The target was a DUF3906 family protein from Bacillales.

Target sequence: MSKQEELFLYRVQVKEETKGTMYIVVLAPSDEKAFAFAEQELERHMIVTPKVKEWLLLEKRRVHSGSGYVIDPTETE

Starting antibody Fv, with the heavy chain (HC) and light chain (LC) each numbered sequentially: VH: EVQLQQSGAEVVRSGASVKLSCTASGFSFKRATMHWVKQRPEKGLEWIGWIFKDSDIDYVPKFQGKATMTADTSSNTAYLQLSSLTSEDTAVYYCNAYFYVGRRFMDYWGQGTLVTVSA VL: DIVMTQSQKFMSTSVGDRVSITCKASQNIDGWVAWYQQKPGQSPKLMIYSDSRRHTGVPDRFTGSGSGTDFTLTISNMQSEDLADYFCQQRFTDPLTFGAGTKLELK

In silico complex, binder last:
Amino acid sequence: MSKQEELFLYRVQVKEETKGTMYIVVLAPSDEKAFAFAEQELERHMIVTPKVKEWLLLEKRRVHSGSGYVIDPTETE
Amino acid sequence: EVQLQQSGAEVVRSGASVKLSCTASGFSFKRATMHWVKQRPEKGLEWIGWIFKDSDIDYVPKFQGKATMTADTSSNTAYLQLSSLTSEDTAVYYCNAYFYVGRRFMDYWGQGTLVTVSA
Amino acid sequence: DIVMTQSQKFMSTSVGDRVSITCKASQNIDGWVAWYQQKPGQSPKLMIYSDSRRHTGVPDRFTGSGSGTDFTLTISNMQSEDLADYFCQQRFTDPLTFGAGTKLELK
């Protein structure tokens, strides 16, 4: 019954028409919230409204002490 | 032409285990959160948990110890193992692929696998 | 857990009618509701998600609405192929939970 079991560390990829590929990390309780938060973060980052071509979920992991990801640029799909 | 093809119906003895499969085609398996759902007529639809790729997993608490989810990303197949079977486990089990593309979620369901637990 | 309540188990309707199926959440779910259609012997089919967005291929006679805790699936100009069970689901937080369903029947 711990609140810690309800949050996940997400890493998503976005392909934006002008900026190209970006990676966004958010904490969220679900996939829906994760992409909603990621869209908000992208909006805050860009001066103009983003024109997104693609979103991709890359990583999703329960939050606890020691949670994290290795981001290895040589291991793309 | 997204498809989720689930393994065939099972009749299994109380106390035994069963392993169900769900094979995906027509999309990138690594993009999707794979969910498992149990359906009984009197209890409705119950979410079991989800698996992302082959290592990120979360279970609804009541299914911890009962259900074990695994996946083989090279064969685009998700698995659900049910252990210590009782009559309460008799149900149809669905796999579901859920993923975000083009600023919308896509949702696909397998055809369901009936598991019948006999005494 | 968030409880999703569909107070009507059965609803009688006729072809051409406007039908409204309701669902109440036990707490505010910020519009993160989905609606599924299920016909006998078939898997659930997503109709509406994120409150009012139609899933691909869903006819525009299906509309979702609501706010806070009260949500409605409306079928305008009901067709015979729309006779099915309809389930709401909250997608606000895990565990994702379903309503008990509402079965549409002909009068």
């Amino acid at each position: 019954m711990s609140k810690q079991e309800e949050l996940f560390l997400y890493r998503v990829q976005v392909k934006e028409e002008t900026k190209g590929t970006m990676y966004i990390v958010v904490l969220a309780p679900s996939d829906e919230k994760a992409f909603a938060f990621a869209e908000q973060e992208l909006e805050r980052h860009m001066i103009v409204t983003p024109k997104v071509k693609e979103w991709l979920l890359l990583e999703k992991r329960r939050v606890h002490s020691g949670s994290g990801y290795v981001i290895d640029p040589t291991e793309t799909e | 032409e997204v498809q989720l093809q689930q393994s065939g119906a099972e009749v299994v003895r109380s106390g035994a285990s069963v392993k169900l499969s769900c094979t995906a085609s027509g999309f990138s398996f690594k993009r999707a959160t794979m969910h498992w759902v149990k359906q009984r007529p009197e209890k409705g639809l119950e979410w079991i948990g989800w698996i992302f790729k082959d290592s990120d997993i979360d279970y609804v608490p009541k299914f911890q110890g009962k259900a074990t989810m695994t996946a083989d990303t090279s064969s685009n197949t998700a698995y659900l193992q049910l252990s210590s079977l009782t009559s309460e486990d008799t149900a149809v089990y669905y796999c579901n692929a859920y993923f975000y593309v083009g600023r919308r979620f896509m949702d696909y369901w397998g055809q369901g696998t009936l598991v019948t637990v006999s005494a | 857990d968030i409880v999703m309540t569909q107070s009507q188990k059965f609803m009688s309707t006729s072809v051409g009618d406007r039908v409204s199926i309701t669902c109440k959440a036990s707490q505010n779910i910020d519009g993160w509701v989905a609606w599924y259609q299920q016909k006998p012997g078939q898997s659930p089919k997503l109709m509406i998600y994120s409150d009012s967005r139609r899933h691909t291929g869903v006819p525009d006679r299906f509309t979702g609405s609501g706010s806070g805790t009260d949500f409605t699936l409306t079928i305008s100009n009901m067709q015979s192929e729309d006779l099915a069970d309809y389930f709401c689901q909250q997608r606000f937080t895990d565990p994702l939970t379903f309503g008990a369903g509402t079965k549409l029947e002909l009068k």

All structures and binding effects described here were predicted by computation, and none was measured.

## Mutant 1: HC 31 and 33, LC 91

Tyrosine in place of HC Arg31, phenylalanine in place of HC Thr33 and histidine in place of LC Arg91 gave a large predicted loss against the starting design, which served as the reference.

In CDR-H1, Arg31 had formed a salt bridge with target Glu54 and rested on target Leu56, while Thr33 had hydrogen-bonded to target Asp31. Arg91, in CDR-L3, had paired with target Glu32. The mutant could not be placed reliably on the target, so its contacts were unknown. Stripping polar partners from these acidic residues may have been costly, but no single replacement could be blamed.

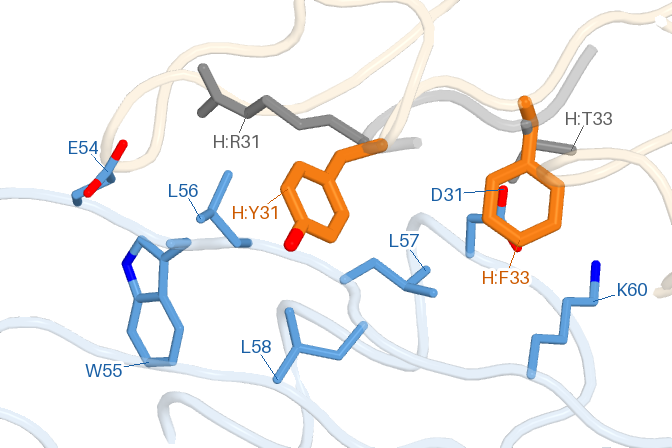
Tyrosine in place of HC Arg31 and phenylalanine in place of HC Thr33 near target Asp31, Glu54 and Leu56, with old side chains gray, new ones orange and target residues blue. Throughout, dashed lines are the polar contacts of just the one model drawn; some don't hold up in repeat predictions, and the text doesn't count them.

## Mutant 2: HC 31 and 105, LC 94

This mutant carried methionine in place of HC Arg31, leucine in place of HC Phe105 and leucine in place of LC Asp94. It scored below the reference.

Methionine could not reproduce the salt bridge to target Glu54, and leucine offered less surface than Phe105, which had lain in CDR-H3 against Asp31, Glu32 and Phe35 of the target helix. LC Asp94 had only grazed target Phe8 and Pro29. With no dependable model of the complex, these possible costs could not be separated.

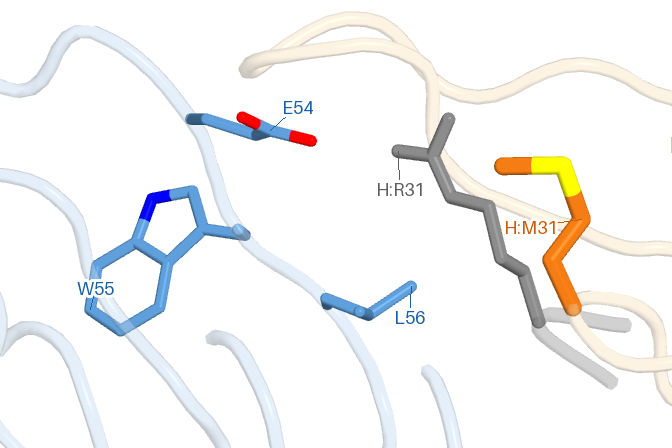
Methionine in place of HC Arg31, with target Glu54, Trp55 and Leu56.

## Mutant 3: HC 98, LC 91

Isoleucine in place of HC Tyr98, together with serine in place of LC Arg91, scored level with the reference and was not kept.

Both original residues had held target Glu32, the CDR-H3 tyrosine by packing and a hydrogen bond, the arginine by packing and a salt bridge. Ile98 merely brushed target Asp31, but Ser91 hydrogen-bonded to Glu32 and made a backbone hydrogen bond with target Ser30. Elsewhere, HC Tyr100 and Arg103 lost their polar links to target Glu39, while HC Arg31 and Lys53 gained salt bridges to target Glu77 and Glu59, respectively. The changes apparently balanced, suggesting that a small hydrogen-bond donor could also serve Glu32.

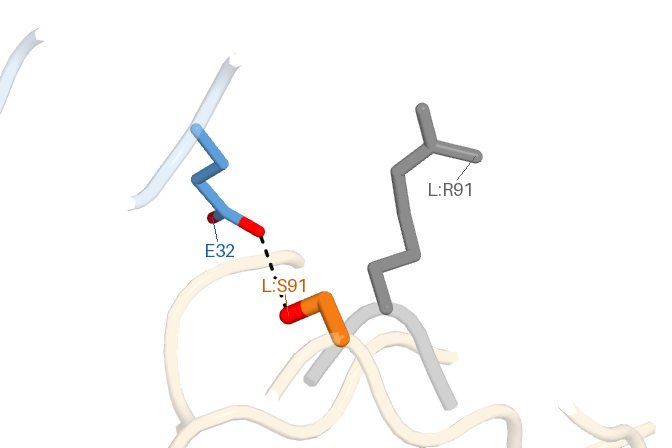
Serine in place of LC Arg91, with target Glu32.

## Mutant 4: HC 52, 101 and 105, LC 92

The replacements were glutamate in place of HC Phe52, isoleucine in place of HC Val101, isoleucine in place of HC Phe105 and tyrosine in place of LC Phe92. A large predicted loss followed.

Phe52, in CDR-H2, had covered Leu57, Leu58 and Glu59 on a target strand. A carboxylate there would be poorly suited to the leucines and repelled by the glutamate. The Phe105 ring was also removed from the target helix, whereas Val101 and Phe92 had made little or no contact. No trustworthy binding mode emerged, leaving Glu52 a suspect only on chemical grounds.

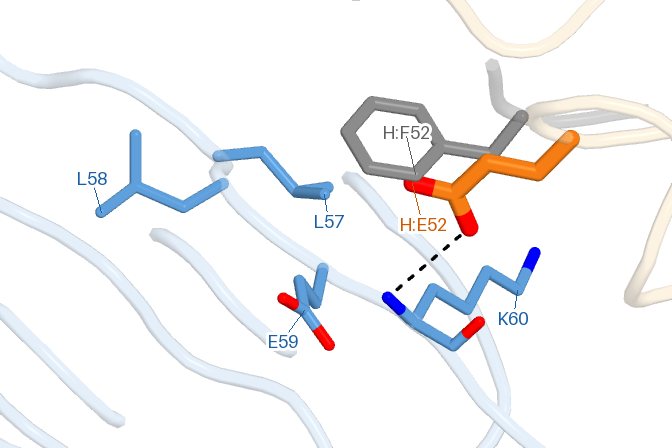
Glutamate in place of HC Phe52, with target Leu57, Leu58, Glu59 and Lys60.

## Mutant 5: HC 50 and 53

With tyrosine in place of HC Trp50 and isoleucine in place of HC Lys53, the design scored below the reference.

In CDR-H2, Trp50 had packed against target Phe8 and Lys60, and Lys53 had hydrogen-bonded to the backbone of target Leu58. Tyrosine has a smaller ring, and an isoleucine side chain cannot donate a hydrogen bond. Either change might have mattered, but the modelled complex was too uncertain to tell.

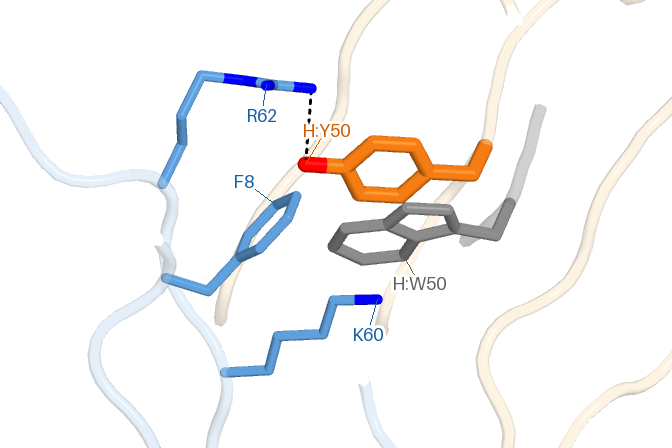
Tyrosine in place of HC Trp50, with target Phe8, Lys60 and Arg62.

## Mutant 6: HC 31 and 58

Tyrosine in place of HC Arg31 and glutamate in place of HC Asp58 produced a predicted gain, and this mutant became the reference.

Tyr31 gave up the salt bridge to target Glu54 but spread over both Leu56 and Leu58 of the target strand. Exposed salt bridges often contribute little because water competes for the charges, so covering leucines may have been the better trade. In CDR-H2, Glu58 kept the salt bridge to target Arg62 and reached target Phe8, although it also approached the like charge of target Glu6. HC Tyr100 gained packing against target Glu39. Credit belonged to the pair, but the result showed that Tyr31 was not in itself enough to explain the loss in mutant 1.

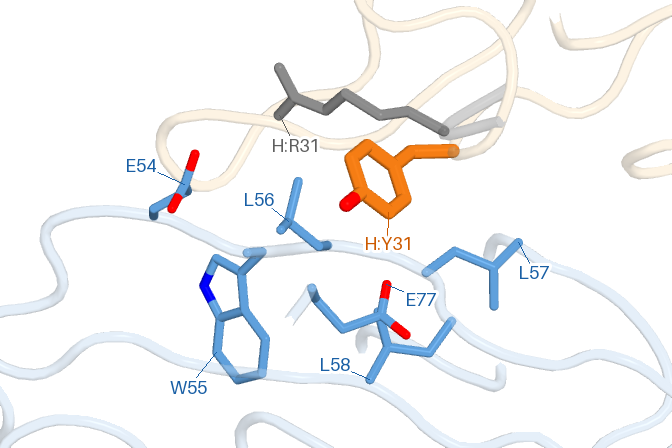
Tyrosine in place of HC Arg31, with target Glu54, Leu56, Leu58 and Glu77.

## Mutant 7: HC 50, LC 92

Lysine in place of HC Trp50, combined with tyrosine in place of LC Phe92, scored below the new reference.

Trp50 had lain against target Phe8 and Lys60, and Phe92 against target Lys33. The tyrosine added only a hydroxyl, whereas the lysine removed a ring and put a positive charge where it would face Lys60. Repulsion was a plausible cause, though the prediction offered no reliable arrangement in which to check it.

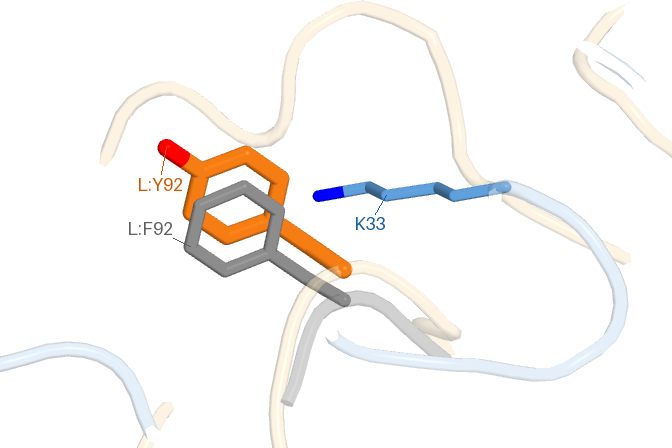
Tyrosine in place of LC Phe92, with target Lys33.

## Mutant 8: HC 50, LC 27

Glutamine in place of HC Trp50 and leucine in place of LC Gln27 left the score essentially unchanged, so the reference stayed.

Gln50 exchanged the packing on target Phe8 and Lys60 for a hydrogen bond to Lys60. Position 27, in CDR-L1, made no lasting contact with either side chain. Tryptophan therefore seemed dispensable when its substitute could engage the target lysine, which a neutral amide can do and another lysine cannot.

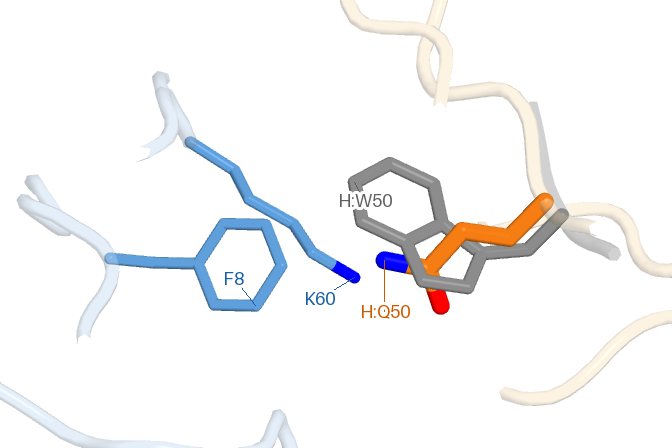
Glutamine in place of HC Trp50, with target Phe8 and Lys60.

## Mutant 9: HC 31 and 98

Neither a predicted gain nor a loss came from phenylalanine in place of HC Tyr31 with leucine in place of HC Tyr98. The reference was retained.

Phe31 covered target Leu56 and Leu58 as tyrosine had, suggesting that the ring mattered more than the hydroxyl. Leu98 lost hold of target Glu32, and HC Tyr100 let go of target Glu39. In possible compensation, HC Lys53 paired with target Glu59, and HC Gly102 formed a backbone-to-backbone hydrogen bond with target Trp55.

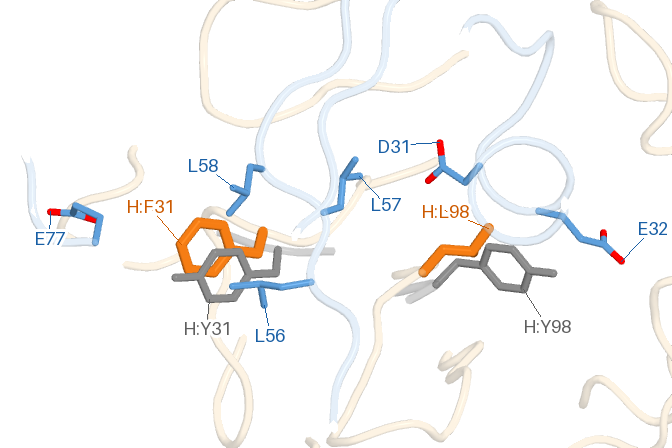
Phenylalanine in place of HC Tyr31 and leucine in place of HC Tyr98, with target Asp31, Glu32, Leu56 and Leu58.

## Mutant 10: HC 52, LC 94

Aspartate in place of HC Phe52 and alanine in place of LC Asp94 scored far below the reference.

Phe52 had stretched along the target strand from Leu57 to Lys60, while Asp94 had scarcely reached target Phe8. As in mutant 4, an acid at position 52 came with a complex that could not be modelled convincingly. The different accompanying replacements strengthened the inference that this site wanted a nonpolar surface.

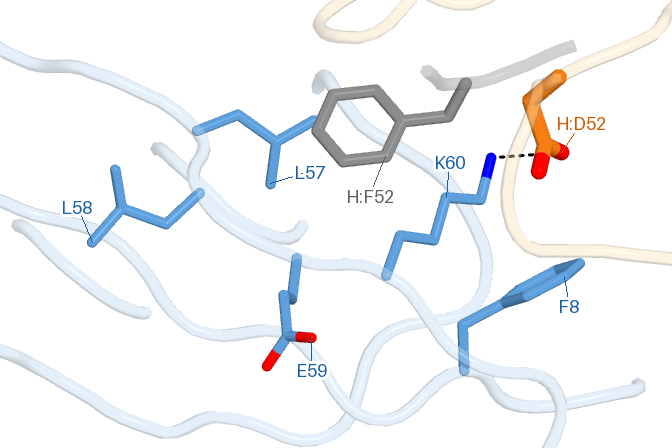
Aspartate in place of HC Phe52, with target Phe8 and Leu57 through Lys60.

## Mutant 11: HC 33, LC 91 and 92

Aspartate in place of HC Thr33, tyrosine in place of LC Arg91 and serine in place of LC Phe92 brought a large predicted loss.

Thr33 had hydrogen-bonded to both Asp31 and Lys60 of the target. Its hydroxyl can donate and accept, whereas aspartate would only accept and would repel Asp31. The other replacements removed the salt bridge to target Glu32 and the ring on target Lys33. The mutant had no well-defined position on the target, and because HC 33 and LC 91 changed together, as in mutant 1, their roles remained entangled.

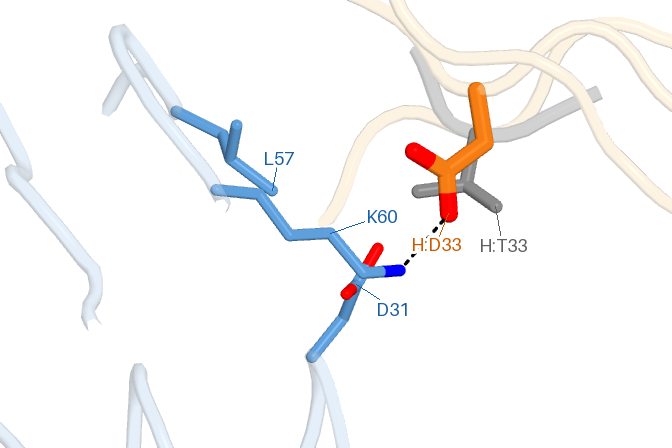
Aspartate in place of HC Thr33, with target Asp31, Leu57 and Lys60.

## Mutant 12: HC 31, LC 93

A mutant with isoleucine in place of HC Tyr31 and serine in place of LC Thr93 scored below the reference.

Ile31 still touched target Leu56 but no longer reached Leu58. Neither residue at LC 93 made a persistent contact, which pointed to position 31 as the likelier cause. Hydrophobicity alone seemed insufficient, since tyrosine and phenylalanine had spanned both leucines and the shorter, branched side chain did not.

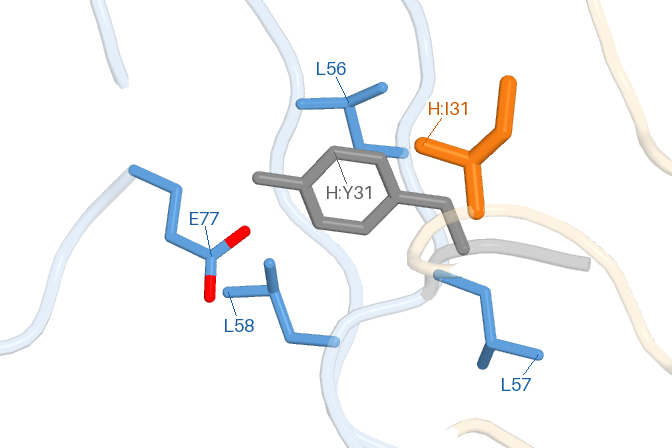
Isoleucine in place of HC Tyr31, with target Leu56, Leu57, Leu58 and Glu77.

## Mutant 13: HC 56, LC 30

Leucine in place of HC Asp56 and glutamate in place of LC Asp30 scored above the reference, and both were carried forward.

In CDR-H2, Asp56 had formed a salt bridge with target Arg61. Leu56 instead settled against target Phe8, Lys60 and Arg62, a reminder that the long stems of lysine and arginine offer nonpolar surface. New backbone hydrogen bonds joined HC Ile57 to target Arg62 and LC Phe92 to target Lys33, and HC Lys53 paired with target Glu59. Some packing by HC Phe52 and Phe105 was lost. LC Glu30 gave up a faint contact with target Lys33, making the leucine the more probable contributor.

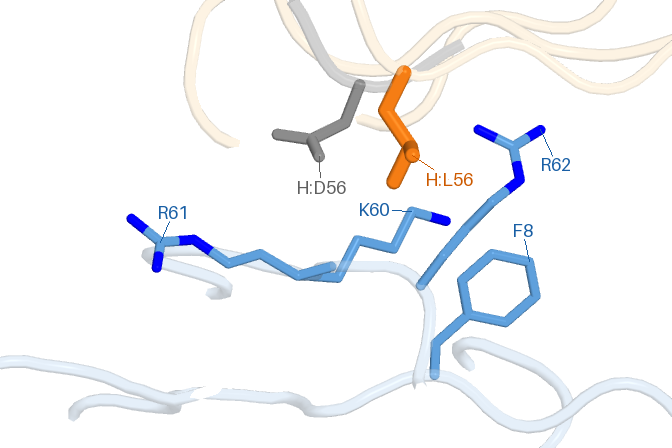
Leucine in place of HC Asp56, with target Phe8, Lys60, Arg61 and Arg62.

## Mutant 14: HC 57 and 101, LC 92 and 94

This mutant combined threonine in place of HC Ile57, asparagine in place of HC Val101, tyrosine in place of LC Phe92 and serine in place of LC Asp94. The result was a predicted gain, making it the reference.

The replaced residues' own contacts did not explain it. Thr57 kept the backbone bond to target Arg62, Tyr92 held target Lys33 as before, and Asn101 and Ser94 made no stable contact. CDR-H3 did change partners: Gly102 bonded to the backbone of target Trp55, Arg103 packed on target Val52 and Lys53, and Tyr100 left target Glu39. HC Glu58 also lost its salt bridge to target Arg62. The benefit may have been indirect, arising from how the loop sat.

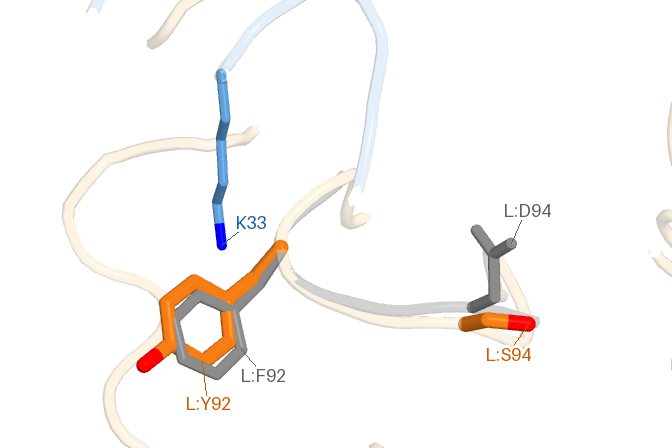
Tyrosine in place of LC Phe92 and serine in place of LC Asp94, with target Lys33.

## Mutant 15: HC 103 and 105, LC 32

With proline in place of HC Arg103, arginine in place of HC Phe105 and tyrosine in place of LC Trp32, the mutant scored above the reference and succeeded it.

Pro103 preserved the packing on target Val52 and Lys53, and may have stiffened CDR-H3 while removing a positive charge near that lysine. Phe105 had by then lost steady contact, whereas Arg105 formed a salt bridge with target Glu32, as HC Tyr98 lost its hydrogen bond to the same residue. In CDR-L1, Tyr32 stayed on target Glu32 and Lys33 but no longer reached Ala36. The new charge pair was an appealing explanation, although it was never tested alone.

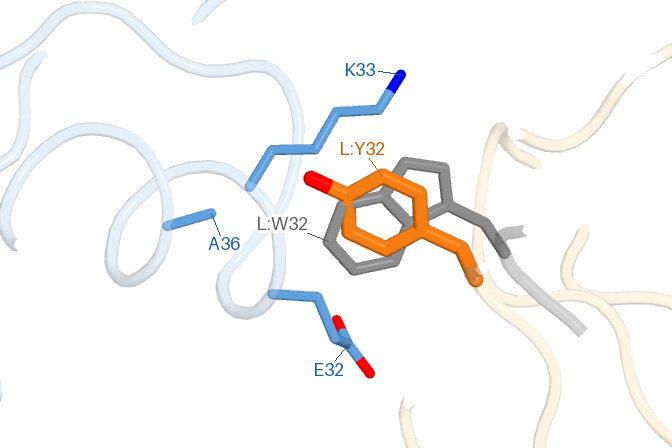
Tyrosine in place of LC Trp32, with target Glu32, Lys33 and Ala36.

## What the predictions favored

Mutant 15, which accumulated the replacements of mutants 6, 13 and 14, was the best design. It scored far above the start and had a confidently predicted interface.

Final sequence: VH: EVQLQQSGAEVVRSGASVKLSCTASGFSFKYATMHWVKQRPEKGLEWIGWIFKDSLTEYVPKFQGKATMTADTSSNTAYLQLSSLTSEDTAVYYCNAYFYNGPRRMDYWGQGTLVTVSA VL: DIVMTQSQKFMSTSVGDRVSITCKASQNIEGYVAWYQQKPGQSPKLMIYSDSRRHTGVPDRFTGSGSGTDFTLTISNMQSEDLADYFCQQRYTSPLTFGAGTKLELK

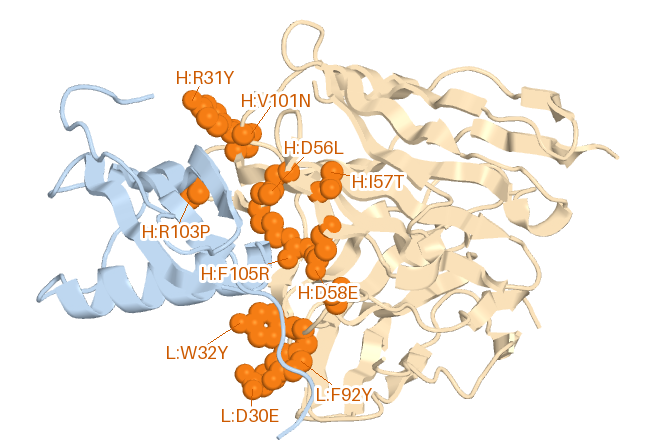
The whole final complex, with the target pale blue, the binder pale orange and side chains that differ from the start as orange spheres.

Along the target strands, the predictions favored broad nonpolar coverage: an aromatic ring at HC 31 over Leu56 and Leu58, phenylalanine at HC 52 along Leu57 to Lys60, and leucine at HC 56 against Phe8 and the stems of Lys60 and Arg62. HC 50 accepted tryptophan for packing or glutamine for hydrogen bonding. HC Lys53 paired with target Glu59, while backbone bonds from HC 57 and 102 to target Arg62 and Trp55, and packing by HC Pro103, completed this side.

On the target helix, the favored design gave the acids polar partners: HC Thr33 for Asp31, and HC Arg105 and LC Arg91 for Glu32, although serine was tolerated at LC 91. Tyrosines at HC 98 and 100 and LC 32 and 92 covered Glu32, Lys33 and Phe35 of the target.

The choices to avoid, all inferred from combined replacements, were an acid at HC 52, lysine at HC 50, a shorter aliphatic residue at HC 31, and giving up HC Thr33 and LC Arg91 together. Salt bridges to target Glu54 and Arg61 appeared expendable when wider packing took their place.